Designing a minibinder against a rubrerythrin diiron-binding domain protein

The target is a rubrerythrin diiron-binding domain-containing protein from Desulfuromonadia.

Target sequence: MSESRKSMLDALMLGMEMEKETFDFYVDAAHKTFNPEGRRIFRWLADSEETHYLKLAEIYKALDAGGSWVFYAGSTIELAPPGGEPPVGFETGDVEALRLALEIEQKGIDYFDDLLGKTTDPVGRTMVEALRREEEEHLRVISEKLNFLEGRFS

Starting binder sequence: VSDELFAEFFRLRAEFLDVFNEFFASLPFDDDGDDPAPPPEADEFNLERLRELFRRRLRALREIFRAQ

Modelled complex:
Amino acid sequence: MSESRKSMLDALMLGMEMEKETFDFYVDAAHKTFNPEGRRIFRWLADSEETHYLKLAEIYKALDAGGSWVFYAGSTIELAPPGGEPPVGFETGDVEALRLALEIEQKGIDYFDDLLGKTTDPVGRTMVEALRREEEEHLRVISEKLNFLEGRFS
Amino acid sequence: VSDELFAEFFRLRAEFLDVFNEFFASLPFDDDGDDPAPPPEADEFNLERLRELFRRRLRALREIFRAQ
């Protein structure tokens, strides 16, 4: 019981650290790009990651206050981009940054999907479902821009 | 205890949003001068401050979570 709650709290903290690294990636991409459309997308993504951070903190606070959350059987969530090829991504242009963004957003979807599968509290489920839906929307938008940039409309 | 730390969290968020908006306002559209260029150091300064504010908020939450 206490160990299961601690495992879930650790998973939420890991998720918030993931959101920070993802936020840093998007802000840096927005700083480096000269494409106004890319800048708008990266700003939107960065803003969304900060919002996810806040919502994960709300879930953490609710669980810490003795909420009836189902325990999380904990797995390590690892984002490839935080430790990968950081400097090259900013020189290869918007296409490469968007490809990395796709991978980041897919891992976010996988994280929230796994968290949702272990969450039985109705309020918690509603919050996690909203977060997953936002990540799915990010993936959709990024995919559409990549399809456009990769010449599907040239 | 957690009330005080949570009040700090909300206070830091307001400052974070201000700096976030300032950072994006300080970015040039183009080097060709479509727009009066903001001071060159403004974007770099705001970027560093934004990263620091996010890190401070995460540290504050970790202190709340470690208080158990």
């Amino acid at each position: 019981m206490s160990e299961s709650r601690k495992s879930m709290l650790d998973a939420l903290m890991l998720g918030m650290e993931m959101e920070k690294e993802t936020f840093d990636f998007y802000v840096d991409a927005a700083h480096k790009t000269f494409n106004p459309e890319g800048r708008r997308i990266f700003r939107w993504l960065a803003d969304s990651e900060e919002t996810h951070y806040l919502k994960l903190a709300e879930i953490y606070k609710a669980l810490d206050a003795g909420g009836s959350w189902v325990f999380y059987a904990g797995s390590t969530i690892e984002l490839a981009p935080p430790g990968g090829e950081p400097p090259v991504g900013f020189e290869t242009g918007d296409v490469e940054a968007l490809r990395l963004a796709l991978e980041i957003e897919q891992k976010g979807i996988d994280y929230f999907d796994d968290l949702l599968g272990k969450t039985t509290d109705p309020v918690g489920r509603t919050m996690v479902e909203a977060l997953r839906r936002e990540e799915e929307e990010h993936l959709r938008v990024i995919s559409e821009k990549l399809n456009f940039l990769e010449g599907r409309f040239s | 205890v957690s009330d005080e730390l949570f009040a700090e969290f909300f206070r830091l968020r307001a400052e974070f949003l201000d700096v976030f908006n300032e950072f994006f306002a300080s970015l040039p559209f183009d080097d060709d001068g479509d727009d009066p260029a903001p001071p060159p150091e403004a974007d770099e300064f705001n970027l560093e401050r934004l990263r620091e504010l996010f890190r401070r908020r995460l540290r504050a939450l970790r202190e709340i979570f470690r208080a158990q």

All the structures and binding outcomes here are computed predictions, not measurements.

Problem: The binder's F24, on its first helix, rests against the target's A30, R39 and R43. What happens with F24A?

Solution: The variant scores far below the starting design, and the model cannot place it reliably on the target. Alanine removes the whole ring, which probably supplies important packing here. F24 stays.

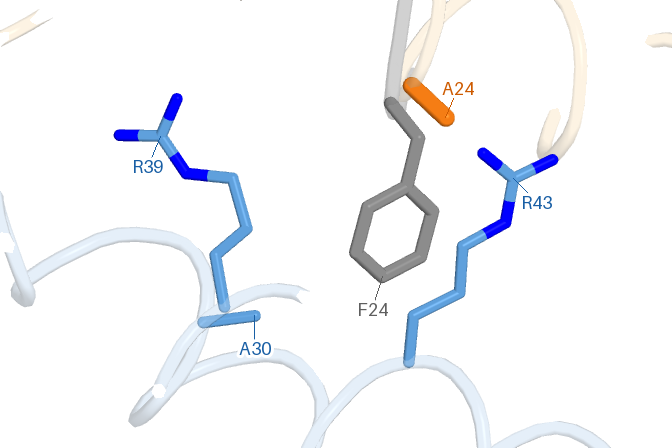
F24A near target A30, R39 and R43, with the variant laid onto the earlier pose, the old side chain gray, the new one orange and target residues blue. Here and below, any dashes link polar atoms that lie close in one sampled model; a bond that most other predictions lack is treated as absent in the text.

Problem: On the binder's second helix, P40 has no steady contact with the target, and E44 only grazes target H31. How do P40L and E44Q fare together?

Solution: By the model, this variant is less likely to bind, and it is dropped. Its placement is uncertain, and the sparse original contacts do not explain the decline.

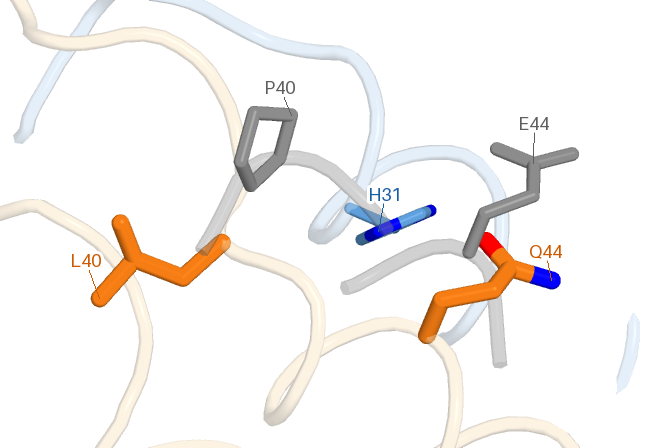
P40L and E44Q, shown with target H31.

Problem: Binder R13 forms a salt bridge with target E50 and leans on target L54, while F29, in the binder's loop, brushes target F34 and R39. What do R13L and F29L do?

Solution: The pair scores below the starting design and is set aside. No dependable binding pose emerges. Leucine cannot form the salt bridge, but either substitution could be responsible.

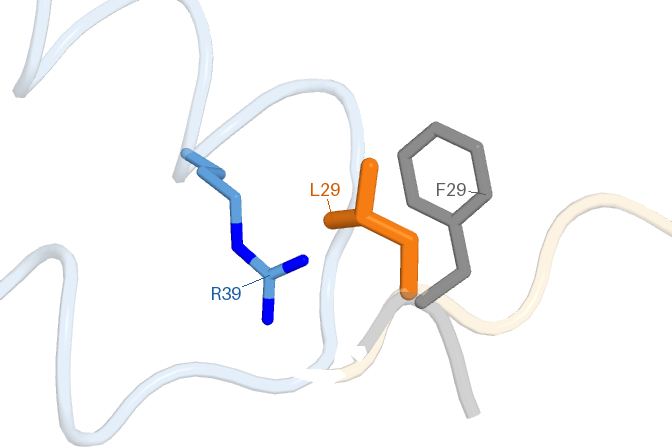
F29L beside target R39, with the variant laid onto the earlier pose.

Problem: Binder F20 lies against target F23, R43, A46 and D47, and binder N21 hydrogen-bonds to that same arginine. What comes of F20Y with N21E?

Solution: The variant scores about level with the starting design, which is retained. Y20 hydrogen-bonds to the side chain and backbone of target D47, and E21 forms a salt bridge with target R43. The ring loses its packing against target R43 and A46, however, so gains and losses may cancel.

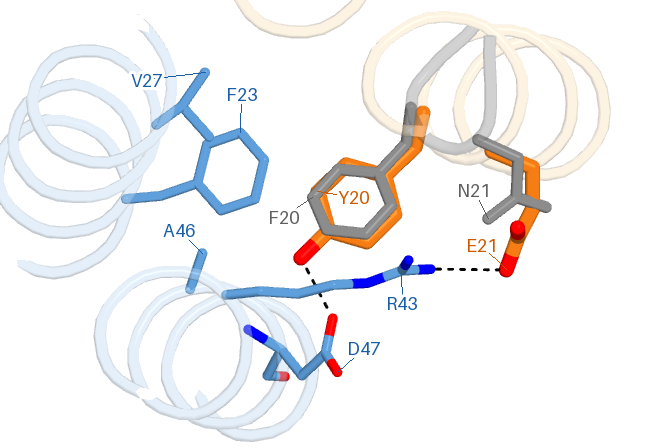
F20Y and N21E among target F23, V27, R43, A46 and D47.

Problem: Binder L17 just reaches target E50, and binder F65 sits against target M13 and Y60. What is the effect of L17R and F65R?

Solution: The model finds this variant more likely to bind, making it the best design so far. R17 forms salt bridges with target D47 and E50, while binder R13 loses its own to E50. R65 pairs with target D10 and still touches target M13. Positive charge plausibly suits these acidic patches, though neither arginine can be credited alone.

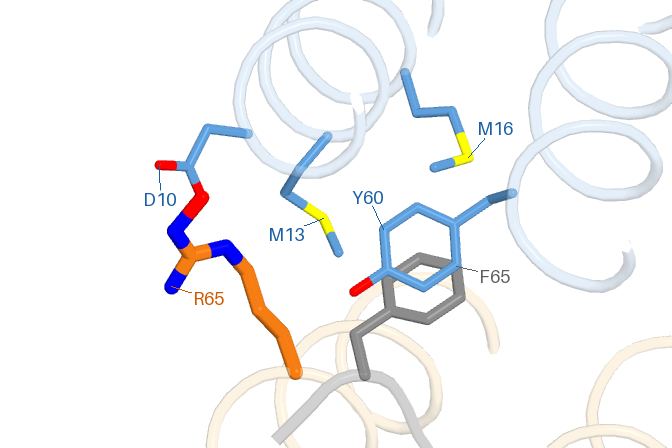
F65R with target D10, M13, M16 and Y60.

Problem: Binder R17 now pairs with target D47 and E50, and binder F24 still meets target A30, R39 and R43. What follows from R17N and F24Y?

Solution: The result falls far below the best design so far, and neither substitution is kept. The model settles on no clear pose. Asparagine gives up the charge, and tyrosine adds a hydroxyl that may fit poorly, so either could contribute.

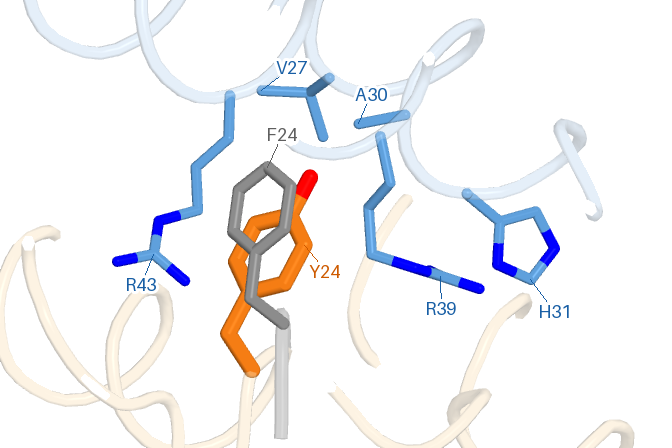
F24Y among target V27, A30, H31, R39 and R43.

Problem: L50, on the binder's second helix, contacts target F23. How does L50W compare?

Solution: It is far less likely to bind, by the model, so leucine stays. There is no trustworthy pose to inspect, but a reasonable guess is that tryptophan's rigid double ring is too bulky for this space.

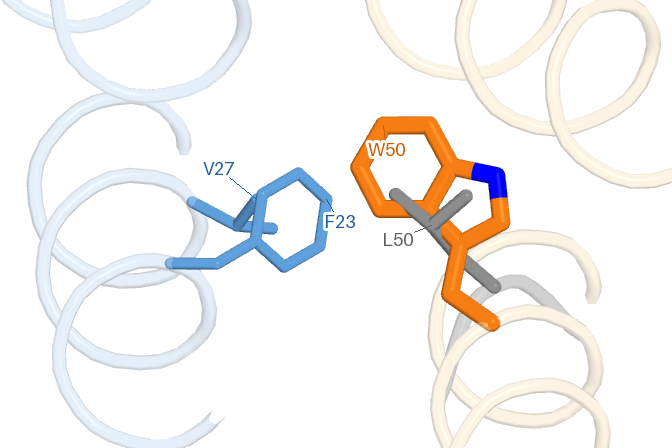
L50W beside target F23 and V27.

Problem: Binder F24 covers target A30, R39 and R43, while binder D43 touches and hydrogen-bonds to target H31. What about F24L with D43S?

Solution: This variant scores far below the best design so far and is discarded. Its position on the target is unresolved. Leucine may be a poor stand-in for a broad, flat ring, although the effect of D43S cannot be separated out.

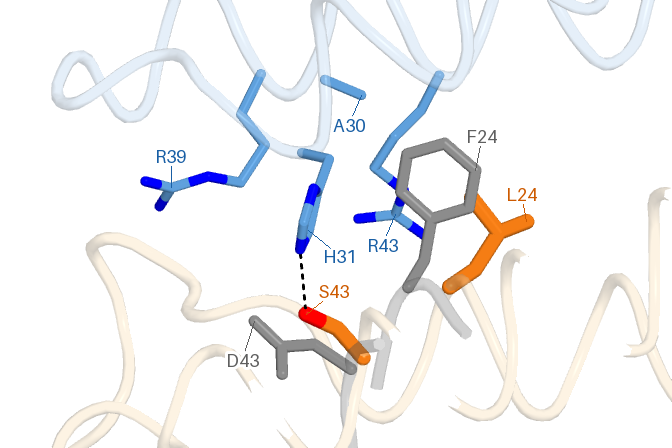
F24L and D43S with target A30, H31, R39 and R43.

Problem: Binder D43 has its hydrogen bond to target H31, and binder L58 lies against target E17 and K20, with a backbone hydrogen bond to target Y53. What do D43A and L58M bring?

Solution: Together they score above the best design so far, and both are carried forward. A43 hardly reaches target H31, so that hydrogen bond appears dispensable. M58 lies along target E17, K20 and Y53, and binder Q68 gains a hydrogen bond to target Y60. Flexible methionine may follow this surface more closely, but the gain belongs to the pair.

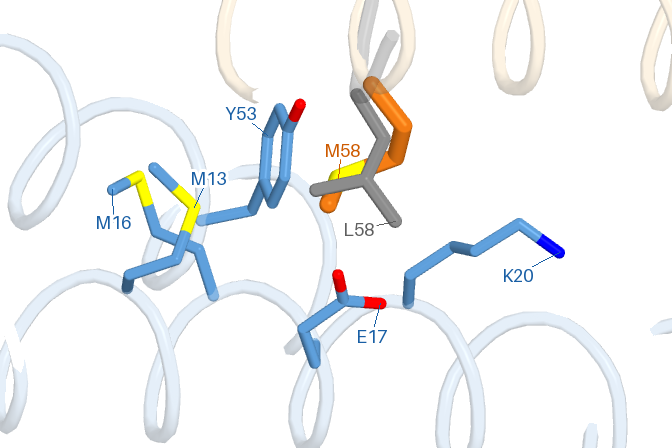
L58M among target M13, M16, E17, K20 and Y53.

Problem: Binder R57 forms a salt bridge with target E50 and rests on target Y53. The binder's last residue, Q68, hydrogen-bonds to target Y60 and D64. How do R57Q and Q68H turn out?

Solution: Predicted binding becomes far less likely, and both are dropped. Q57 keeps the contact with target Y53 but loses the salt bridge, while H68 holds target D64 but not Y60. The missing charge pair is a plausible cause, though it is not tested alone.

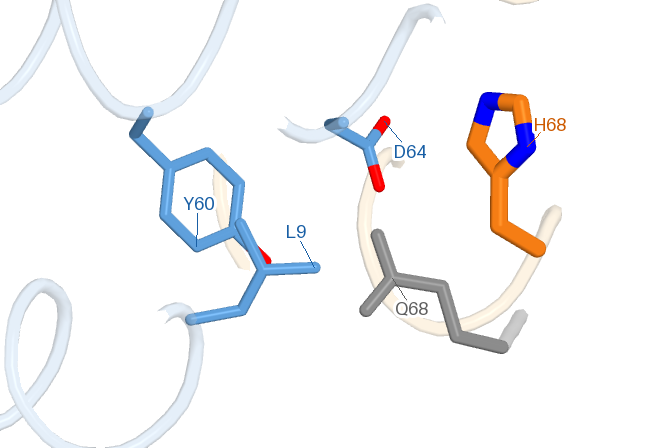
Q68H near target L9, Y60 and D64.

Problem: In the best design so far, binder F10 contacts target A57, E58 and K61, and binder L47 contacts target V27 and H31. What happens with F10L and L47V?

Solution: The variant scores below that design and is not kept. L10 has no consistent target contact, and V47 only skims target V27. Both smaller side chains seem to fall short of the surface.

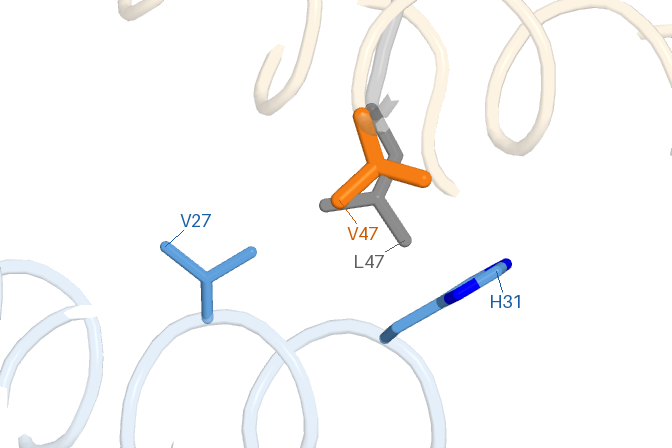
L47V beside target V27 and H31.

Problem: F6, early in the binder's first helix, leans on target Y60 and K61. What does F6W do?

Solution: By the model, it is more likely to bind, and it becomes the best design so far. W6 keeps both contacts and adds target A57. This substitution comes alone, so it earns the credit, probably because the larger ring covers more of the target helix.

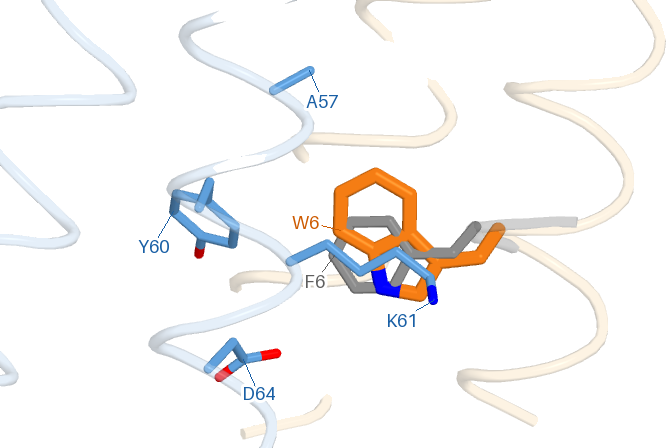
F6W with target A57, Y60, K61 and D64.

Problem: Binder F20 touches target F23, R43, A46 and D47, and a turn away binder F24 touches target A30, R39 and R43. How does F20Y fare alongside F24W?

Solution: The predicted chance of binding is essentially unchanged, and both phenylalanines stay. Y20 again hydrogen-bonds to target D47. W24 meets target A30 and R43 but not R39, and binder N21 loses its hydrogen bond to target R43. Another large, mostly nonpolar ring seems acceptable at position 24, at least beside Y20.

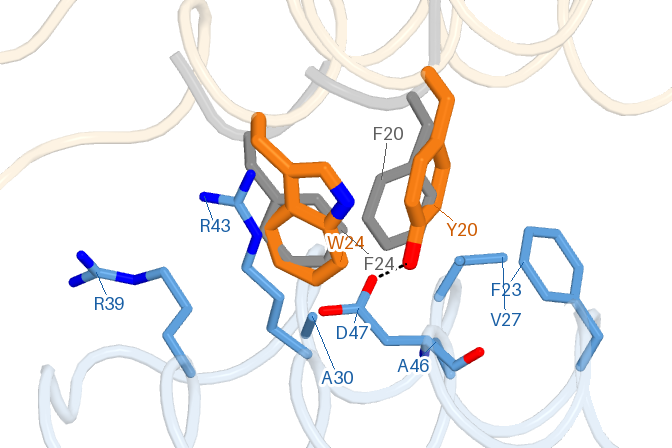
F20Y and F24W among target F23, V27, A30, R39, R43, A46 and D47.

Problem: Binder F24 sits against target A30, R39 and R43, whereas binder E44 makes only glancing contact with target H31. What results from F24Q and E44Y?

Solution: The pair scores far below the best design so far and is set aside. Q24 retains only target R43, and Y44 still scarcely meets target H31. Binder N21 and L50 also lose their contacts with target R43 and F23, respectively. Loss of the ring at position 24 is the likelier cause, given the result for F24A.

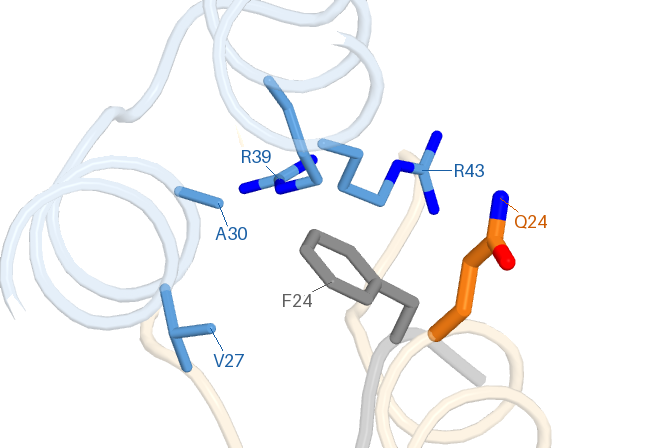
F24Q near target V27, A30, R39 and R43.

Problem: Binder M58 lies along target E17, K20 and Y53, and binder R62 forms a salt bridge with the same glutamate. What is the effect of M58L and R62Y?

Solution: The model rates this variant less likely to bind, so M58 and R62 remain. L58 touches only target E17. Y62 contacts target M13 and E17, with a hydrogen bond replacing the salt bridge. Reduced packing, the lost charge or both could explain the drop.

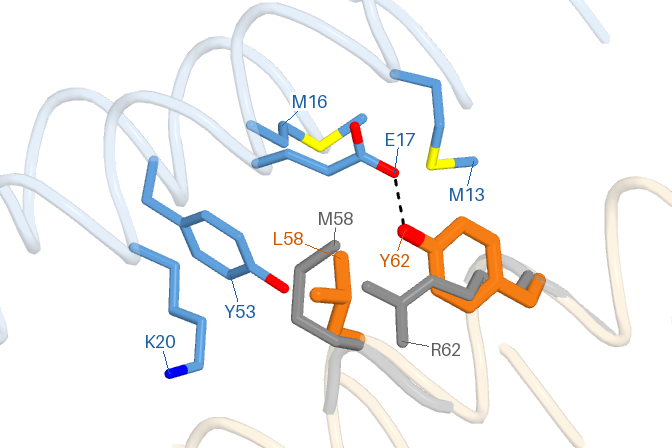
M58L and R62Y with target M13, M16, E17, K20 and Y53.

Problem: Binder L50 rests against target F23. What happens with L50M?

Solution: It scores about the same as the best design so far, and leucine is retained. M50 reaches target V27 as well as F23, without evident benefit. A flexible, medium-sized side chain apparently fits where tryptophan does not.

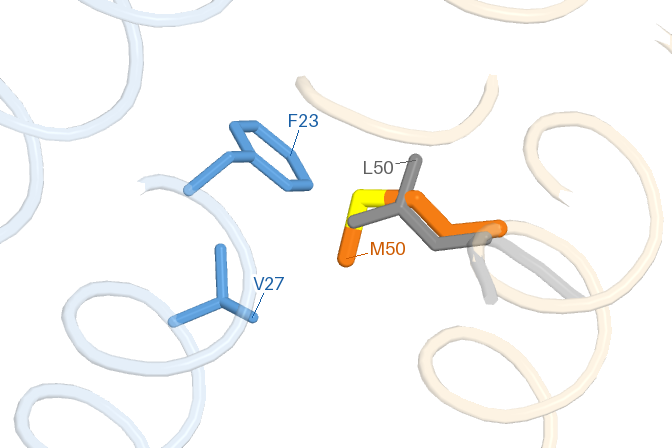
L50M beside target F23 and V27.

The best design overall carries F6W, L17R, D43A, L58M and F65R. By the model, it is far more likely to bind than the starting design, and its interface is predicted with confidence.

Final binder sequence: VSDELWAEFFRLRAEFRDVFNEFFASLPFDDDGDDPAPPPEAAEFNLERLRELFRRRMRALREIRRAQ

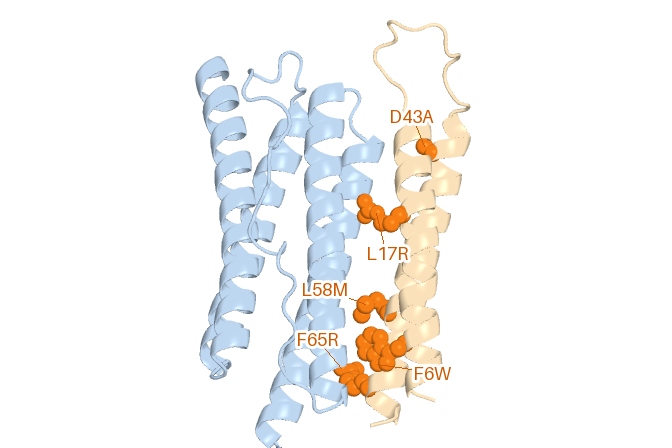
The whole final complex, with the target pale blue, the binder pale orange and side chains that differ from the start as orange spheres.

The predictions favor a binder with a run of aromatic side chains along its first helix. W6 covers target A57, Y60 and K61, F9 meets target Y53, L54 and A57, and F16 and F20 both contact target F23. Binder position 24 appears to need a large, mostly nonpolar ring against target A30 and R43. On the second helix, the predictions favor medium-sized hydrophobic residues at 47, 50 and 58, alongside F54. Binder F9, F16 and F54 are never varied, so their roles are inferred from contacts alone.

Around this packing, the favored design sets arginines opposite the target's acidic residues: binder R17 with target D47, R51 with target D28, R57 with target E50 and R62 with target E17. Binder R65 ends up touching only target M13, so its earlier salt bridge is less certain. Binder position 43 can do without its hydrogen bond.

The clearest things to avoid, by the model, are alanine at binder position 24 and tryptophan at 50. Paired substitutions also argue, less directly, against leucine, glutamine or tyrosine at 24, against shrinking 10 and 47 together, and against giving up the arginines at 13, 17, 57 or 62. Extra hydrogen bonds from tyrosine at 20 bring no predicted gain in either pairing tried.